# Nanobody substitutions against a Streptomycetaceae DivIVA domain-containing protein

The target was a DivIVA domain-containing protein from Streptomycetaceae.

Target sequence: MVTSSEFRGFDVVRRGYERTQVDRYLRALSQTDAAVPAPAFDVAWRGYDRAQVDARVAELLGNRSTSG

Starting nanobody, numbered sequentially like the target: QVQLVESGGGLVQAGGSLRLSCTASGYTFSPVYMAWYRQAPGKERELVAAIYKGGNTAYADSVKGRFTISRDNTKNTVSLQMDSLKPEDTAVYYCNAIYFDSRTKRLQYFWGQGTQVTVSS

Here is the predicted structure of the unmutated complex.
């Protein structure tokens, strides 16, 4: 069973990161062997809060382990 | 402010080797992501190799087995060992780093000015 410590989402704000781009990027980061470049998110109307996304990306990059 | 300085580029014959280095200056530097990109004339910049803070590495298919990325956090340095060089590896190589500013909770992106690698046949 997958662990219960999954992230639950970001606030949606007037000007935030385009949600599909963020979702796709985070999915790529969760894969153990993914070749993932630096993020490049467009700002969109009703997107994800940029500071919240940036913090989550930093957390995932900082905790990224070798394949497991 | 952080500045990234690349070194180690130059002219080399096919089959040869070069080692690129990228050193951060200006601040204590603890990036969450470091990478090498390259850009050949008339082409888009492409990811060559990345190393994540957790130690995971990734490579473009065209360089797997020939290039090795490594980092030394105590010296704020990332290196790219390039072996078995081919003419198609000719490009300007750019160092990239992502730093998380915990005070502002924002990512900050830094790029070097680039170092030329030319591989002759």
């Amino acid at each position: 069973m997958v662990t219960s410590s999954e992230f639950r989402g970001f606030d949606v704000v007037r000007r935030g990161y385009e949600r599909t781009q963020v979702d796709r990027y985070l999915r790529a980061l969760s894969q153990t062997d993914a070749a993932v470049p630096a993020p490049a998110f467009d700002v969109a109307w009703r997107g994800y809060d940029r500071a919240q996304v940036d913090a989550r990306v930093a957390e995932l990059l900082g905790n990224r382990s070798t394949s497991g | 402010q952080v500045q990234l300085v690349e070194s180690g580029g130059g002219l080399v014959q096919a089959g040869g080797s070069l080692r690129l280095s990228c050193t951060a200056s200006g601040y204590t530097f603890s990036p969450v992501y470091m990478a090498w990109y390259r850009q050949a004339p008339g082409k888009e910049r492409e990811l060559v190799a990345a190393i994540y803070k957790g130690g995971n590495t990734a490579y473009a298919d065209s360089v797997k087995g020939r290039f090795t990325i490594s980092r030394d956090n105590t010296k704020n340095t990332v290196s790219l060992q390039m072996d078995s060089l081919k003419p198609e590896d000719t490009a300007v190589y750019y160092c990239n780093a992502i730093y998380f500013d915990s005070r502002t909770k924002r990512l900050q992106y830094f790029w070097g000015q680039g170092t030329q690698v030319t591989v002759s046949s």

All structures and effects on binding described here came from computation, and none was measured.

## Trial 1: K105→R + Y109→M

With K105→R + Y109→M in CDR3, the nanobody was predicted to bind far worse than the starting design, which remained the incumbent. Y109 had rested on target P39, while K105 only grazed target A51 and D54. The variant could not be placed reliably. Aromatic rings stack well on proline, so losing the tyrosine may have mattered.

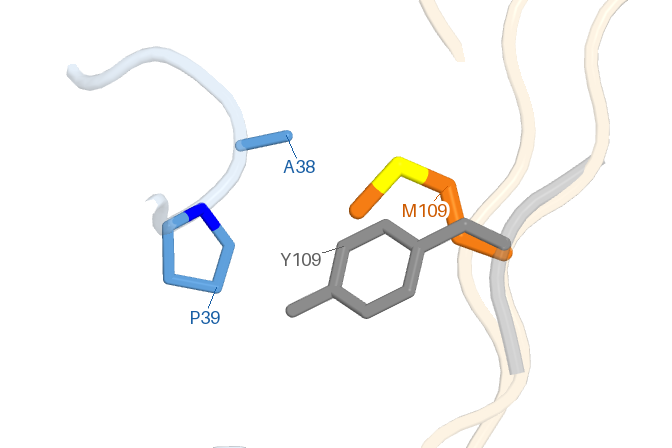
Y109→M near target A38 and P39, with the variant overlaid on the earlier pose (old side chain gray, new orange, target residues blue). Each close-up shows one of several predicted models, with close polar atoms joined by dashes; the description keeps to bonds found in a majority of the models.

## Trial 2: M34→E + G54→N

M34→E + G54→N was expected to enhance affinity, and both substitutions were carried forward. Position 34 in CDR1 made no lasting contact in either form. In CDR2, G54 had only brushed the target, whereas N54 made a backbone-to-backbone hydrogen bond with target G62, packed against N63 and bonded to the R64 backbone. These contacts at the end of a target helix probably outweighed the packing that binder N56 lost.

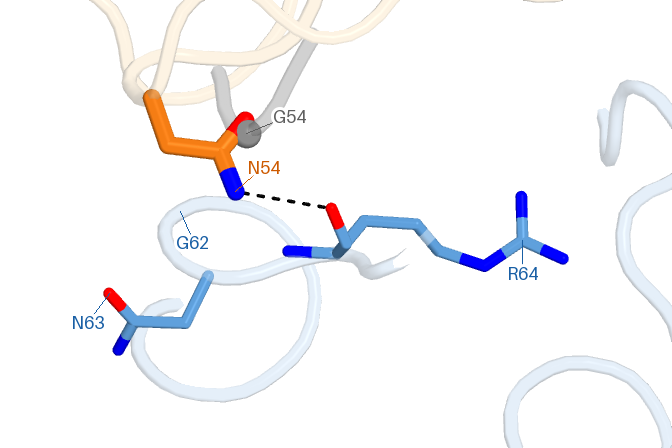
G54→N beside target G62, N63 and R64.

## Trial 3: Y52→K + I98→L

Predicted affinity was lower for Y52→K + I98→L than for the incumbent. Y52 in CDR2 had packed against target L61 and R64 and hydrogen-bonded to R64. Lysine kept only the L61 contact, and its positive charge was plausibly a poor match for the nearby arginine. Binder N54 and N56 each lost a hydrogen bond too. In CDR3, L98 touched target P39 where isoleucine had touched A38.

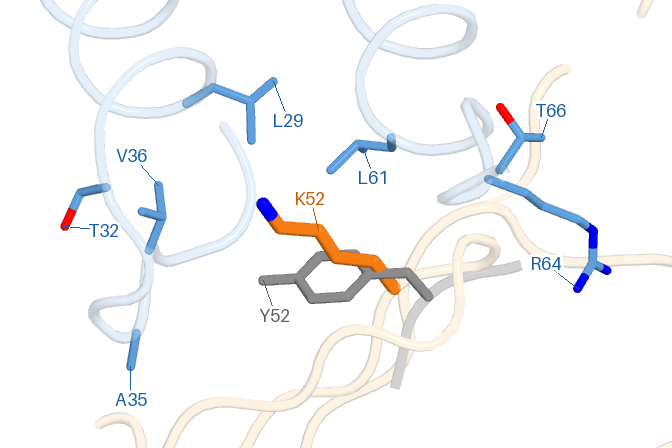
Y52→K with target residues including V36, L61 and R64.

## Trial 4: Y33→I + N54→W

Y33→I + N54→W was far inferior by the score. Y33 in CDR1 had bonded to the backbone of target V36 and A38 and packed against A38 and L61; isoleucine merely skimmed L61. W54 replaced the asparagine's contacts along target G62 to R64 with one hydrogen bond to N63. Either loss could have contributed.

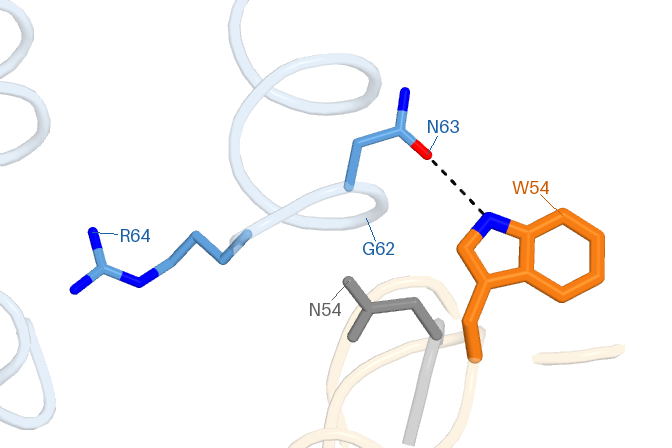
N54→W next to target G62, N63 and R64.

## Trial 5: K53→P + F100→M

The K53→P + F100→M variant was predicted to bind worse. In CDR3, the flat ring of F100 had covered target D54, A55 and A58, a helical patch that methionine hardly reached. P53 added packing against target L61, but neighboring binder N54 lost its contacts with G62 and N63, perhaps because proline constrained the CDR2 backbone.

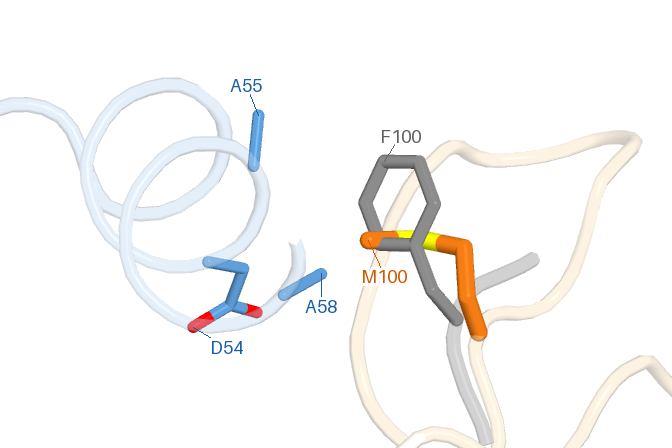
F100→M at target D54, A55 and A58.

## Trial 6: Y33→F + R106→H

Y33→F + R106→H left predicted affinity about the same, and the incumbent stayed. Without a hydroxyl, F33 lost both hydrogen bonds to the target backbone and packed only against L61. In CDR3, R106 had formed a salt bridge with target D54 but sat near the positive R50. Histidine packed against R50 and hydrogen-bonded to D54. The changes may have offset each other, or neither mattered much.

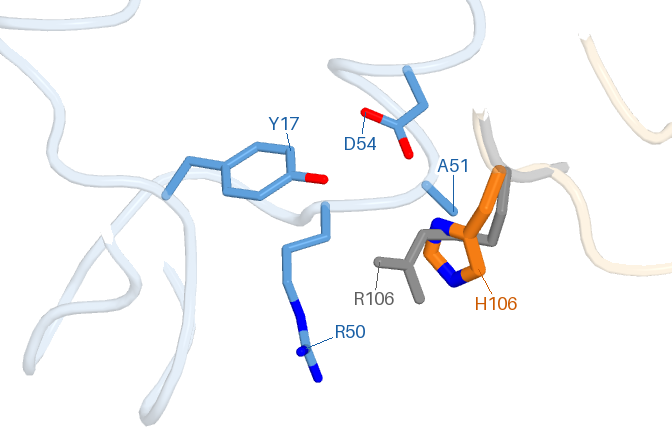
R106→H among target R50, A51 and D54.

## Trial 7: A58→L + Y109→Q

A58→L + Y109→Q was expected to reduce affinity sharply. Binder A58 in CDR2 had lain against target A35, and Y109 against P39. No dependable pose emerged. Leucine may have crowded the target loop, or glutamine may have been a poor replacement for a ring against proline.

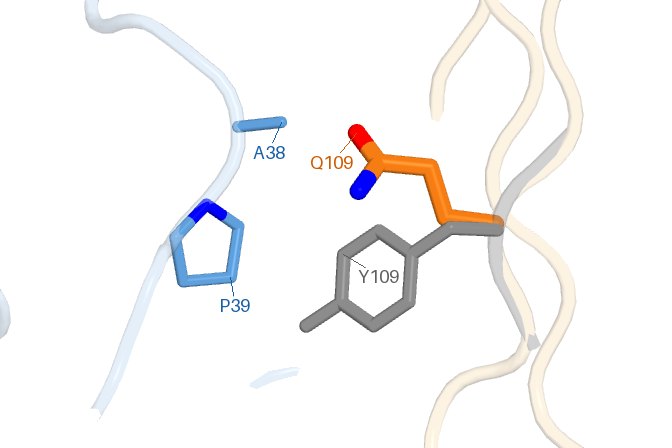
Y109→Q near target A38 and P39, with the variant superimposed on the earlier pose.

## Trial 8: L107→Y + Y109→R

Predicted affinity was much lower with L107→Y + Y109→R. In CDR3, L107 had nestled against target D54, V57 and A58 while its backbone bonded to D54. The variant's placement was uncertain, so its contacts were unknown. Tyrosine might have been too large for the leucine's site, and arginine put a charge where a ring had met nonpolar P39.

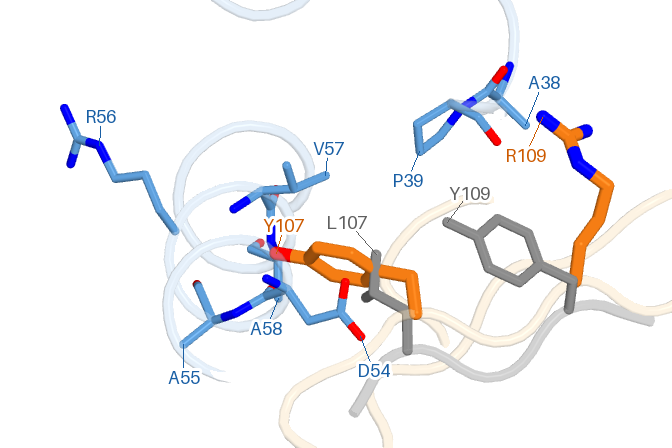
L107→Y + Y109→R overlaid on the earlier pose, with target residues including P39, D54, V57 and A58.

## Trial 9: Y33→Q + K105→R

Y33→Q + K105→R was predicted to bind better and became the incumbent. The contacts did not readily explain this. Q33 gave up the tyrosine's hydrogen bonds and only grazed target L61, R105 lightly touched the target helix, and binder A58 gained packing against target A34. In hindsight, Y33 looked dispensable, which cast more suspicion on N54→W in trial 4. Likewise, the tolerance of R105 pointed toward Y109→M in trial 1.

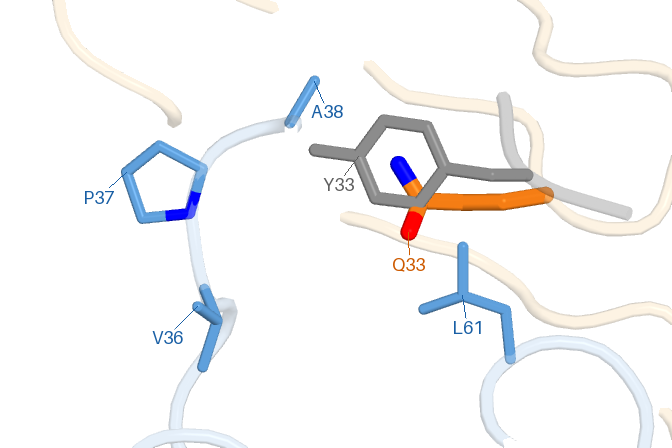
Y33→Q near target V36, P37, A38 and L61.

## Trial 10: L107→W + Y109→T

By the score, L107→W + Y109→T was far inferior. Tryptophan reached more of the target than leucine, adding P39 and L61, while T109 kept only a faint touch on A38. The nanobody shifted, and although it gained contacts around target A35 and V36, framework Y37 lost its bond to the A38 backbone and framework L47 left V36 and P37. A bulkier side chain may thus have added contacts while spoiling the overall fit.

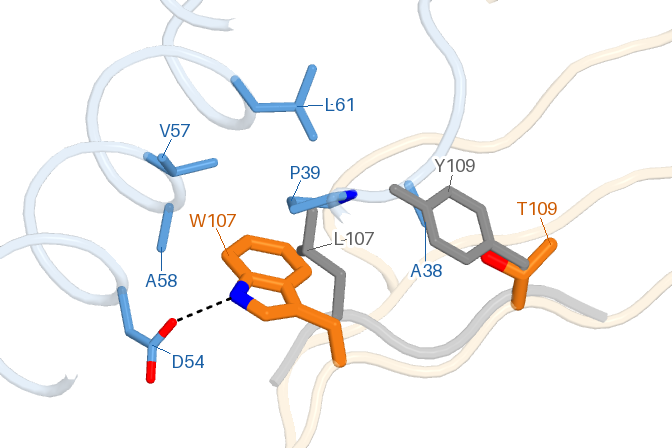
L107→W + Y109→T with target residues including A38, P39, V57 and L61, the old binder overlaid on the new pose.

## Trial 11: Y52→K + N54→L

Y52→K + N54→L was expected to reduce affinity greatly. K52 again held target L61 but not R64. Leucine has no amide for hydrogen bonding, and L54 made only glancing contacts. Binder N56 and T57 also lost bonds to target R64 and T66, suggesting that the CDR2 contacts depended on one another.

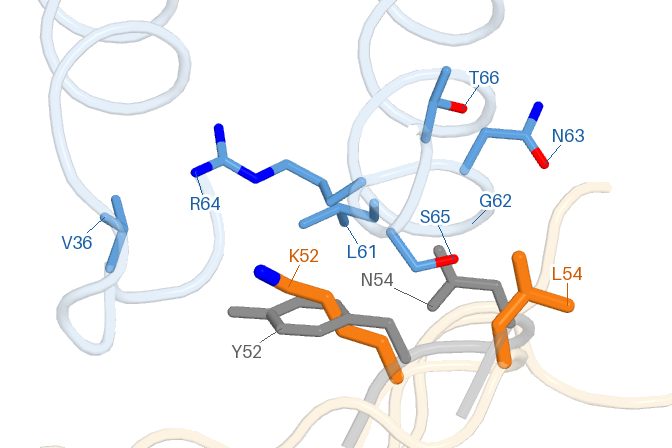
Y52→K + N54→L along target L61 to T66.

## Trial 12: Y52→F + N54→L

The nanobody carrying Y52→F + N54→L was predicted to bind far worse. Phenylalanine preserved the packing against target L61 and R64, but not the hydrogen bond. L54 packed against target N63 without either of the asparagine's bonds, and binder T57 lost its bond to T66. Nonpolar contact alone seemed insufficient here, though the two substitutions' effects could not be separated.

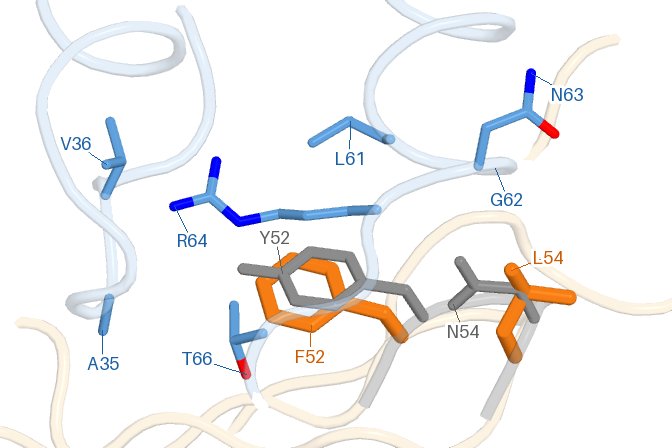
Y52→F + N54→L facing target L61, G62, N63 and R64.

## Trial 13: Y52→N + A58→I

For Y52→N + A58→I, predicted affinity was far lower. N52 bonded to the backbone of target L61, G62 and R64, but lost the ring's packing against L61 and R64. I58 touched target A35 and R64, whereas alanine had touched A34 and A35. Binder L47 and T57 each lost a contact. The new hydrogen bonds apparently could not offset the missing ring, the added bulk at 58, or both.

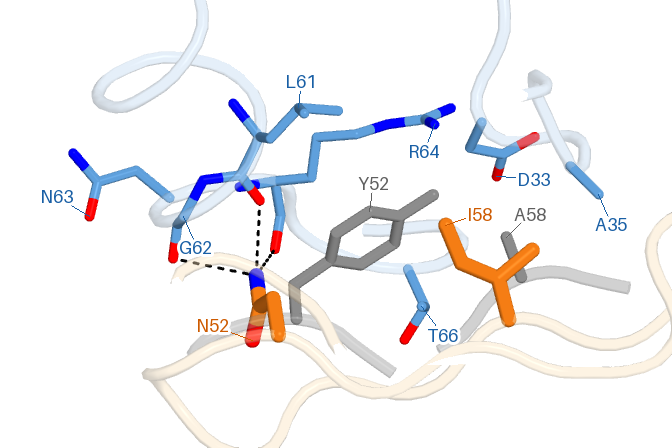
Y52→N + A58→I with target residues including A35, L61, G62 and R64.

## Trial 14: A58→S + F100→Y

A58→S + F100→Y was superior by the score, and both substitutions entered the incumbent. Serine, still small, kept the packing against target A34 and A35 and added a hydrogen bond to the D33 backbone, a plausible source of the gain. Y100 covered the same helical patch as phenylalanine. Binder R106 lost its salt bridge with target D54, so that pairing appeared inessential.

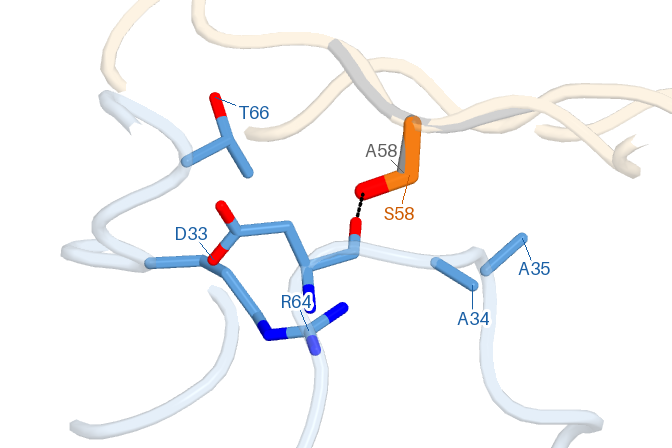
A58→S beside target D33, A34 and A35.

## Trial 15: P31→A + Y109→F

P31→A + Y109→F was predicted to bind about as well as the incumbent and was not retained. Position 31 in CDR1 had no stable target contact before or after. F109 packed against target A38 and P39 just as tyrosine had, suggesting that the ring mattered more than its hydroxyl.

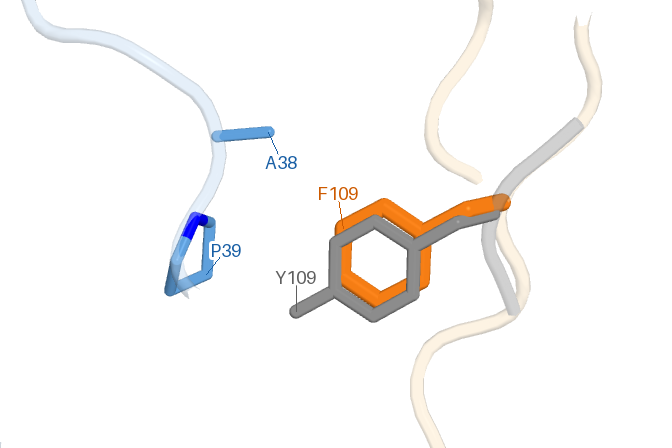
Y109→F against target A38 and P39.

## Trial 16: S58→D + R106→H

Little change in affinity was expected from S58→D + R106→H, so the incumbent stood. Aspartate traded the serine's contacts with target D33 and A34 for a salt bridge with R64. H106 removed the arginine's positive charge near target R50, packed against R50 and A51, and bonded to D54. These attractive-looking pairings brought no net benefit.

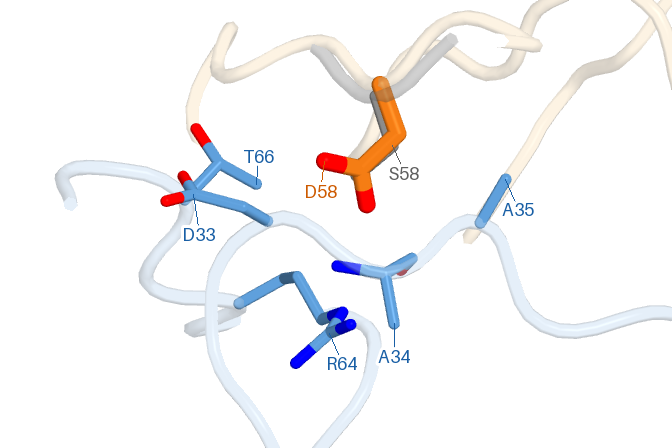
S58→D with target D33, A34, A35, R64 and T66.

## Trial 17: V32→T + I98→V

V32→T + I98→V was predicted to bind worse. In CDR1, T32 kept the valine's contacts with target A58 and L61 but brought a hydroxyl to that nonpolar surface. The shorter V98 lost the isoleucine's light touch on target A38 and L61. Either change could have weakened the hydrophobic fit.

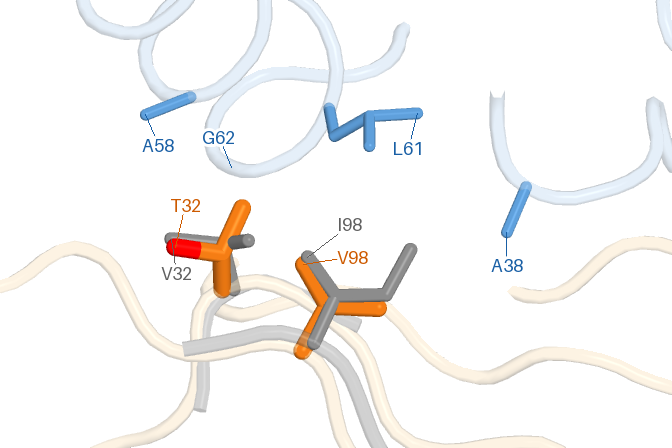
V32→T + I98→V near target A38, A58, L61 and G62.

## Trial 18: Y52→G + R105→A

Y52→G + R105→A was expected to reduce affinity substantially. A105 still packed against target A51, as arginine had. Glycine, however, lost target R64 and scarcely met L61. Binder N54 also lost its hold on target G62, and S58 its bond to D33, suggesting that the tyrosine had supported the surrounding CDR2 contacts.

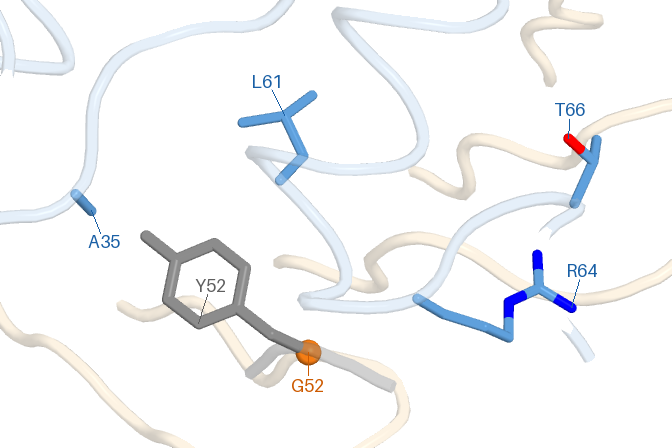
Y52→G with target A35, L61, R64 and T66.

## The final design

The best design came from trial 14 and carried Y33→Q + M34→E + G54→N + A58→S + F100→Y + K105→R. Its predicted affinity was far higher than that of the starting nanobody, and its modelled interface was moderately confident.

Final sequence: QVQLVESGGGLVQAGGSLRLSCTASGYTFSPVQEAWYRQAPGKERELVAAIYKNGNTSYADSVKGRFTISRDNTKNTVSLQMDSLKPEDTAVYYCNAIYYDSRTRRLQYFWGQGTQVTVSS

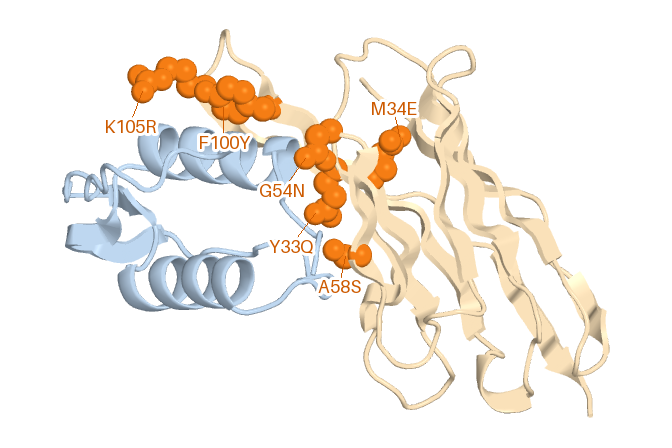
The final complex, with the target in pale blue, the binder in pale orange and the side chains that differ from the start as orange spheres.

## What this target wanted from a binder

Since every trial paired two substitutions, the preferences at single positions remained inferences. Along target L61 to R64, the predictions favored tyrosine at binder 52, combining packing with a hydrogen bond, and asparagine at 54, reaching the target backbone. Beside target D33 to A35, they favored a small polar residue at binder 58, with serine retained and aspartate tolerated.

On the target helix from D54 to L61, the predictions favored an aromatic ring at binder 100, leucine at 107 and nonpolar V32, with I98 nearby. The target loop from V36 to P39 was best served by tyrosine or phenylalanine at binder 109, alongside framework Y37 and L47.

Binder positions 31, 33, 34, 105 and 106 appeared more forgiving. The predictions argued against replacing Y52, removing the ring at 100 or 109, placing large hydrophobic residues at 54 or 58, and enlarging L107.